The target was a resolvase/invertase-type recombinase catalytic domain-containing protein from Thermoactinomycetaceae.

Target sequence: MRLFSEMNREELRREIERLEEEMRRARRNGFVSELEILRQRINLAKSYLTDPNQIRPGAKYEVEGSDKPFFVEYLRGVMAWGHWEGDAEPVALPIGILKPLGPED

Starting minibinder sequence: VDIEALREALQREIDEIPDESDRELLEEILAPLMDVLREGGSMSDVAGVLRAYAPIPSVLKLVKTVADVKVEQSEPESDIELFRRILRAN

Here is the predicted structure of the unmutated complex.
Amino acid sequence: MRLFSEMNREELRREIERLEEEMRRARRNGFVSELEILRQRINLAKSYLTDPNQIRPGAKYEVEGSDKPFFVEYLRGVMAWGHWEGDAEPVALPIGILKPLGPED
Amino acid sequence: VDIEALREALQREIDEIPDESDRELLEEILAPLMDVLREGGSMSDVAGVLRAYAPIPSVLKLVKTVADVKVEQSEPESDIELFRRILRAN
């Protein structure tokens, strides 16, 4: 098995599509523990496709699958360190699940 | 911290996990974890990565392994406590 860090962008996109199909299959069959594993693998794979320059230290982001914003303090590799709004405990999130906050209009 | 000793301990733990899907995820987590340490990251940075995955039982085994290696290396209690706190919360 090749690591995500060893794949080019086209290979990563195909791998993400494969994992998403696997996740749809696991969901249909009720394989709950496999769903969480696949979700985390997809999140990490997406992070290798994400341009880290799009993530600004000191800014807040929406997080895929969460109702809380995430405040980014710094980046290292494919991970962003920070904390959830309302929580002081530092955590690292894969940058591929960070989304710009919606239009404030 | 002895980064190679930590990597070897983590790899041994991963190799002993029977479920292939768990092993694949843990291998994918291990890579950025080691990159963090090789780039000069702190134990707080390592804990942040593991905390992101911590509800997964096989990840908790890695958390325990880090704590145990840190005890063996006589690291500060504050660093060890980062990982013990993750274990207590899960």

All structures and effects on binding were predicted computationally, and none was measured.

## Round 1: Ile56His

Carrying Ile56His, the binder was predicted to bind worse than its parent, the starting design. Ile56, in a binder loop, had rested against target Glu36 and Ile37, whereas the histidine variant could not be placed reliably on the target. A polar ring may be a poor replacement for an aliphatic side chain on this surface. The parent was kept.

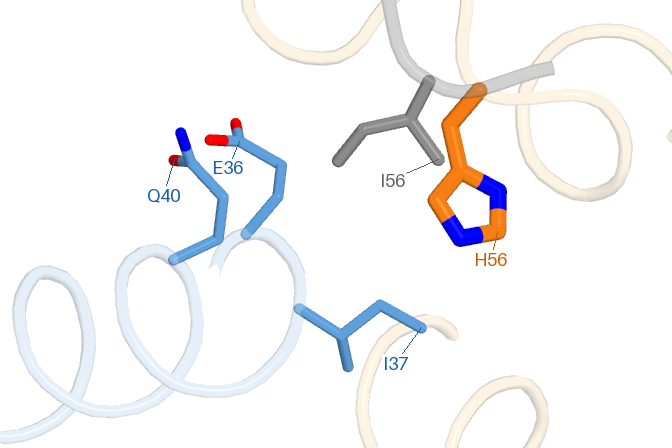
Ile56His beside target Glu36, Ile37 and Gln40, with the old side chain in gray, the new one in orange and target residues in blue. Only one of the repeated predictions is pictured each time, with dashes for its possible hydrogen bonds; the discussion ignores those that don't recur across predictions.

## Round 2: Ala52Gly

Where Ala52Gly was made, predicted affinity climbed sharply. In binder helix 3, alanine and glycine alike only grazed target Val91 and Ala92. Elsewhere, binder Asp19 came near the like-charged target Glu34, so the contacts did not explain the gain. Removing the methyl group possibly let the helix sit more comfortably against the target strand. This variant became the parent.

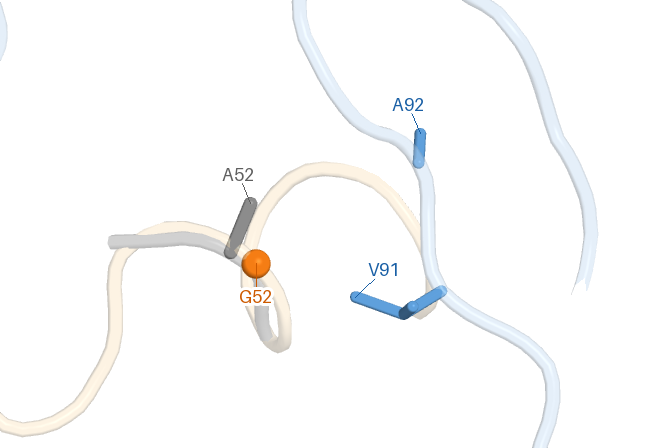
Ala52Gly beside target Val91 and Ala92.

## Round 3: Tyr53Met

In the prediction, Tyr53Met seemed to hurt binding severely. Tyr53 of binder helix 3 had packed against target Gln40, which methionine scarcely reached. Binder Glu24 also lost its packing and salt bridge with target Arg41, although binder Glu28 paired with that arginine instead. The broad aromatic ring may have supported the interface in a way that a flexible chain could not. Tyrosine was retained.

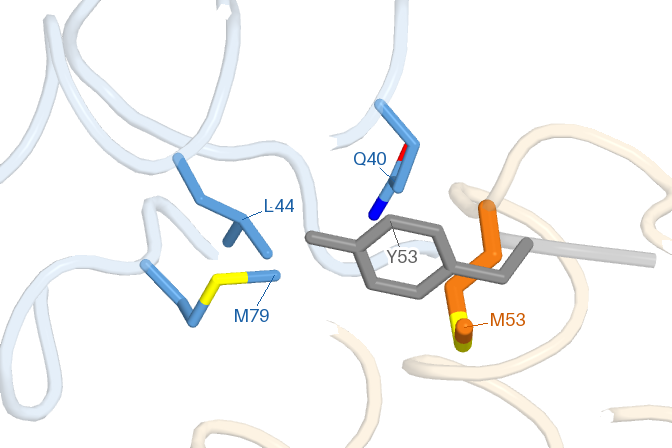
Tyr53Met with target Gln40, Leu44 and Met79.

## Round 4: Glu28Arg

With Glu28Arg, the binder was expected to bind far worse than the parent. Glu28, in binder helix 2, had lain against target Leu3 and Phe4 and hydrogen-bonded to the Phe4 backbone. The variant yielded no dependable binding mode. Arginine cannot accept a hydrogen bond from a backbone amide through its side chain, and its charge may have been repelled by target Arg2 and Arg41. The substitution was dropped.

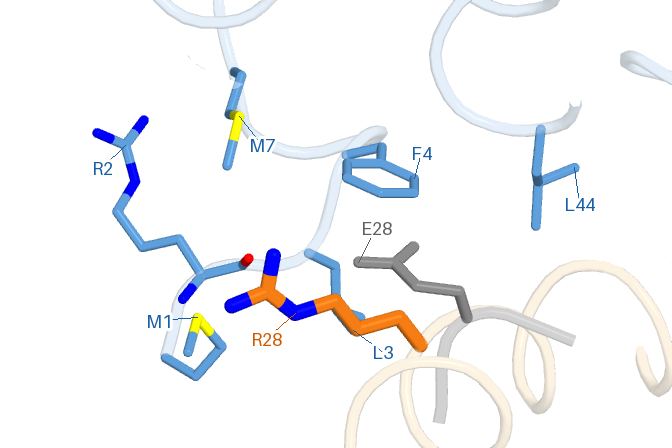
Glu28Arg, overlaid on the parent's pose, with target Met1, Arg2, Leu3, Phe4, Met7 and Leu44.

## Round 5: Arg51Lys

When Arg51Lys was introduced, computed affinity slipped. From binder helix 3, Arg51 had formed a salt bridge with target Glu89 and a hydrogen bond to the backbone of target Pro90. Lysine lay against target Glu89 and Val91 but made neither polar interaction. Positive charge alone therefore appeared insufficient, probably because the wider guanidinium group could engage both partners at once. The parent was unchanged.

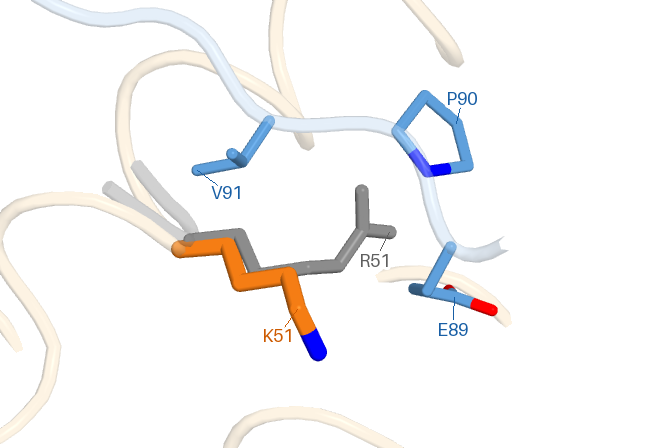
Arg51Lys with target Glu89, Pro90 and Val91.

## Round 6: Leu25Met

As modelled, Leu25Met appeared to weaken binding greatly. Methionine at this site in binder helix 2 touched the same target residues as leucine: Ile37, Gln40 and Arg41. The only contact lost was between binder Ile56 and target Ile37, which hardly explained so large an effect. The longer, more flexible side chain may have fitted less well against the target helix. Leucine stayed.

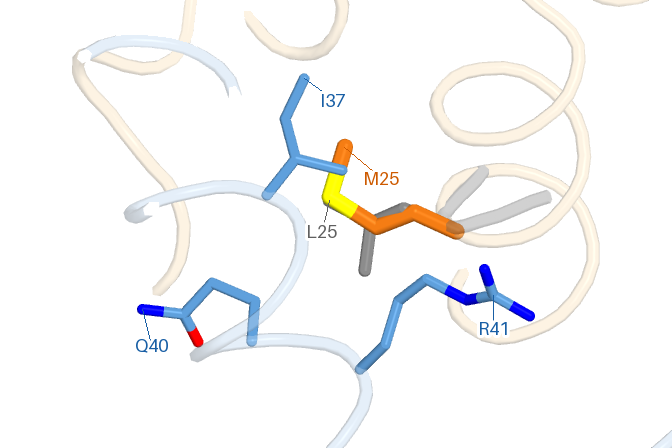
Leu25Met with target Ile37, Gln40 and Arg41.

## Round 7: Pro55Ser

Bearing Pro55Ser, the binder was predicted to bind better than the parent. Pro55, in a binder loop, had made no consistent contact with the target. Serine only brushed target Glu36, but the neighbouring binder Ile56 gained packing against target Gln40. Releasing proline's backbone constraint may have let the loop settle more favorably. Pro55Ser was carried forward alongside Ala52Gly.

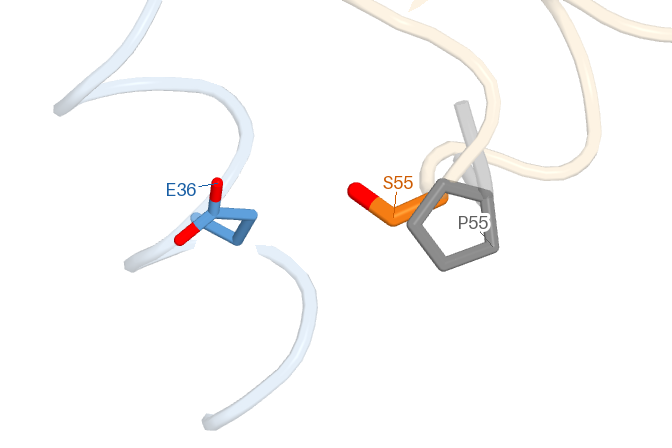
Pro55Ser beside target Glu36.

## Round 8: Glu28Lys

Where Glu28Lys was made, modelled affinity fell steeply. The parent's glutamate had contacted target Met1, Leu3 and Phe4 and hydrogen-bonded to the Phe4 backbone, but no reliable complex emerged with lysine. Together with the arginine result, this suggested that a long, positive side chain lacking a hydrogen-bond acceptor suited the target's N-terminal segment poorly. The parent was kept.

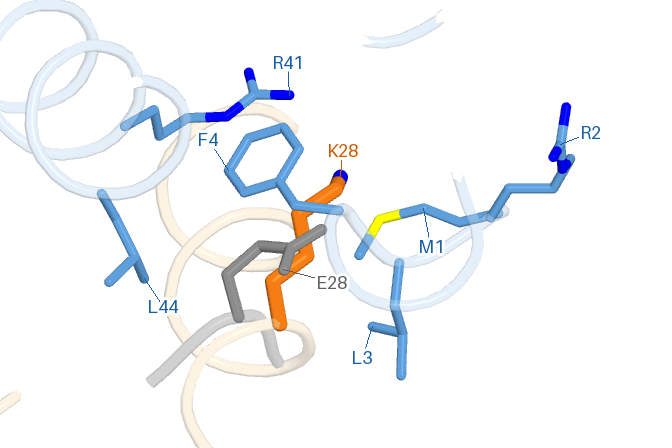
Glu28Lys, overlaid on the parent's pose, with target Met1, Arg2, Leu3, Phe4, Arg41 and Leu44.

## Round 9: Gly52Met

Gly52Met seemed to impair predicted binding. Glycine had only skimmed target Val91 and Ala92, whereas methionine packed against target Met79, Leu93 and Pro94. Further contacts appeared elsewhere, but binder helix 3 lost backbone-mediated hydrogen bonds from its Asp45, Gly48 and Arg51 to target Trp81, Ala92 and Pro90, respectively. The side chain probably displaced the helix, costing more than the added hydrophobic contact returned. Glycine was retained.

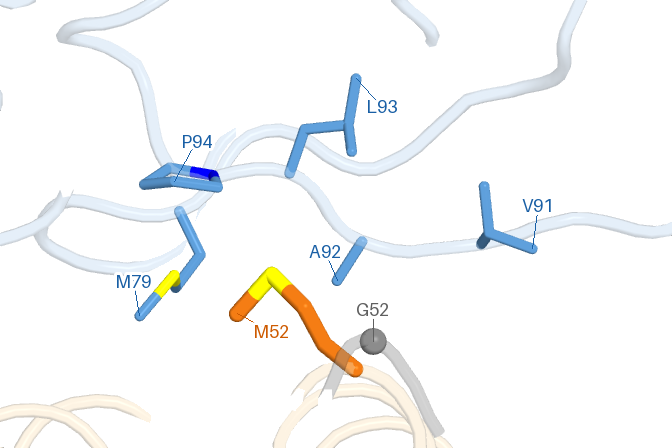
Gly52Met with target Met79, Val91, Ala92, Leu93 and Pro94.

## Round 10: Glu39Trp and Asp45Met

Carrying both Glu39Trp and Asp45Met, the binder was computed to bind far worse than the parent. Glu39, in binder helix 2, had made a backbone hydrogen bond to target Arg76. Asp45, in binder helix 3, had formed a salt bridge with that arginine and had packed and hydrogen-bonded with target Tyr74 and Trp81. The variant could not be positioned with confidence. Loss of the aspartate's polar network was a plausible cause, but neither substitution was tested alone. Both were dropped.

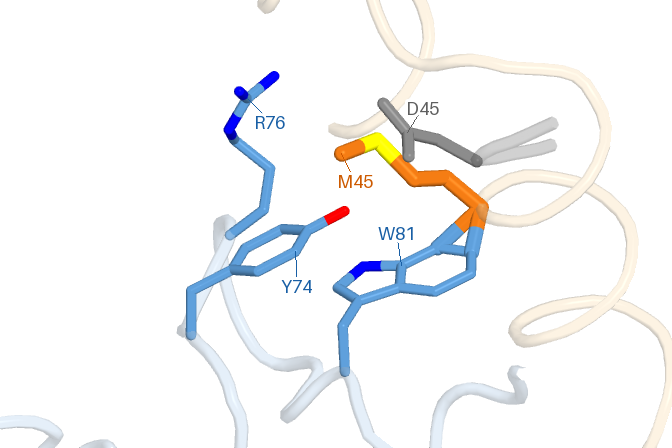
Asp45Met with target Tyr74, Arg76 and Trp81.

## Round 11: Leu25Asn and Asp45Leu

When Leu25Asn and Asp45Leu were made together, predicted affinity dropped sharply. In the parent, Leu25 had lain against target Ile37, Gln40 and Arg41, while Asp45 had engaged target Tyr74, Arg76 and Trp81. The variant's bound arrangement remained uncertain. Asparagine offers less nonpolar surface than leucine, and leucine cannot reproduce a carboxylate's salt bridge, so either change or both could have been responsible. The parent was unchanged.

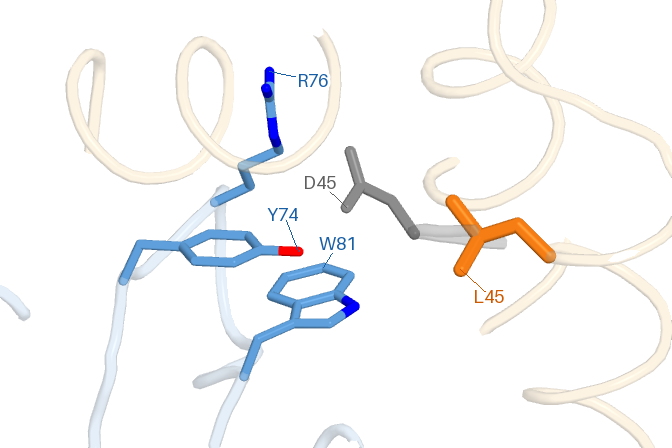
Asp45Leu, overlaid on the parent's pose, with target Tyr74, Arg76 and Trp81.

## Round 12: Arg51Asn

In the model, Arg51Asn appeared highly damaging to binding. Asparagine preserved the hydrogen bond to the backbone of target Pro90 but gave up arginine's packing and salt bridge with target Glu89. The backbone bond alone was apparently not enough. Lysine, which had kept both the charge and some contact with Glu89, had cost less against its own parent, suggesting that length and charge mattered here. Arginine stayed.

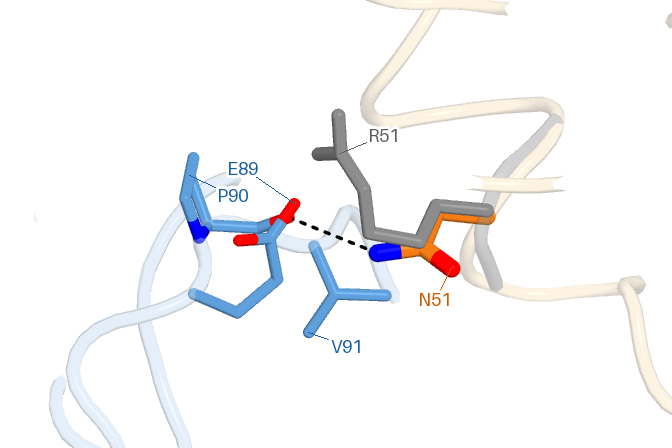
Arg51Asn with target Glu89, Pro90 and Val91.

## Round 13: Glu28Gln and Pro32Ile

With Glu28Gln and Pro32Ile, both in helix 2, the binder was expected to bind better than the parent. Glutamine kept the hydrogen bond to the backbone of target Phe4 and added one to that of target Arg2. It still packed against target Leu3 and Phe4, exchanging Met1 for Leu44. Binder Pro32 had only grazed target Tyr48, whereas isoleucine lay against target Leu44 and Met79.

Along the same binder helix, Ser21 switched its hydrogen bond from target Glu34 to Arg41, Asp22 met target Ile37, and Ala31 met target Leu3. An amide that both donates and accepts hydrogen bonds may have suited the exposed target backbone, while isoleucine may have covered a hydrophobic patch and relieved a proline distortion in the helix. Their contributions could not be separated, and both entered the new parent.

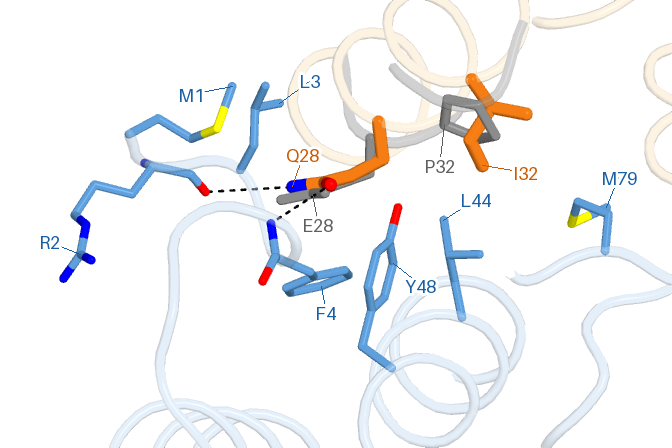
Glu28Gln and Pro32Ile with target Met1, Arg2, Leu3, Phe4, Leu44, Tyr48 and Met79.

## Round 14: Leu25Ile

Where Leu25Ile was made, computed affinity was essentially preserved. Isoleucine kept leucine's contact with target Arg41 but not those with Ile37 and Gln40. Binder Asp22 also left target Ile37, while binder Ser55 gained a hydrogen bond to target Glu36. Given the methionine result, a compact, branched hydrophobic side chain seemed more important here than the exact set of partners. The parent retained leucine.

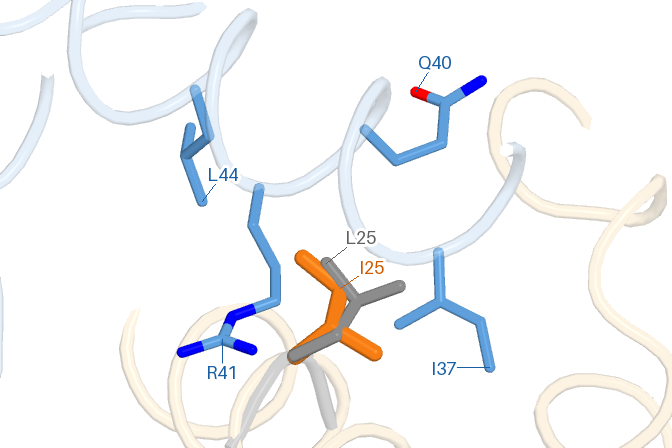
Leu25Ile with target Ile37, Gln40, Arg41 and Leu44.

## Round 15: Ser55Tyr

Ser55Tyr seemed about neutral for predicted binding. Serine had made only glancing contact with target Glu36, whereas tyrosine packed against it and hydrogen-bonded to both it and target Gln40. Meanwhile, binder Ile56 moved from target Gln40 to Ile37, and binder Gln28 lost contact with target Leu44. Gains and losses may have cancelled, or the earlier benefit at this position may have come mainly from removing proline. Serine was kept.

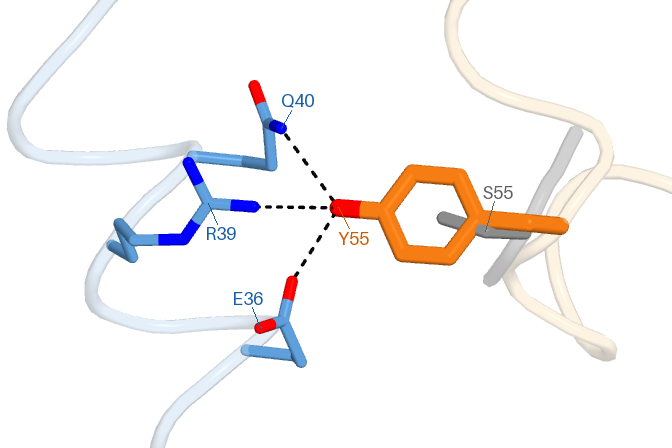
Ser55Tyr with target Glu36, Arg39 and Gln40.

## Round 16: Gly41Asp

Carrying Gly41Asp, the binder was predicted to bind much like the parent. Gly41, in the loop between binder helices 2 and 3, had lightly touched target Arg76, and aspartate made no persistent target contact. A negative charge near that arginine apparently offered little when no salt bridge formed. The substitution was not carried forward.

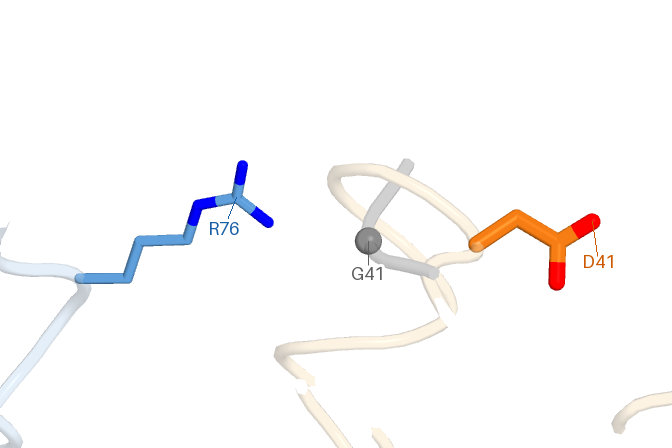
Gly41Asp with target Arg76.

## Preferred design and target requirements

The best design overall was the round 13 variant, which carried Glu28Gln, Pro32Ile, Ala52Gly and Pro55Ser. Its interface was modelled with confidence, and it was predicted to bind far better than the starting design.

Final sequence: VDIEALREALQREIDEIPDESDRELLEQILAILMDVLREGGSMSDVAGVLRGYASIPSVLKLVKTVADVKVEQSEPESDIELFRRILRAN

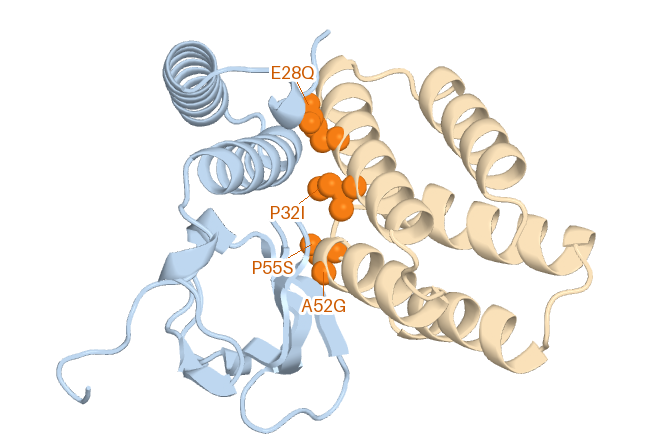
The whole final complex, with the target in pale blue, the binder in pale orange and side chains that differ from the start as orange spheres.

In binder helix 2, the predictions favored leucine or isoleucine at position 25, against the target helix bearing Arg41. They also favored a hydrogen-bond acceptor at position 28, facing the target's N-terminal backbone, with the best result coming from glutamine paired with Ile32 over target Leu44 and Met79.

In binder helix 3, they favored arginine at 51 for target Glu89 and Pro90, glycine at 52 beside the target strand, and tyrosine at 53 against target Gln40. Keeping Asp45 for target Tyr74, Arg76 and Trp81 was also supported, though only by paired substitutions. In the following binder loop, isoleucine was preferred to histidine at 56, and serine to proline at 55, where tyrosine served about as well as serine.

The predictions disfavored positive charge at binder position 28, methionine at 25, 52 or 53, and lysine or asparagine at 51. Added contacts did not by themselves raise predicted affinity, and bulk that cost helix 3 its backbone hydrogen bonds to the target appeared best avoided.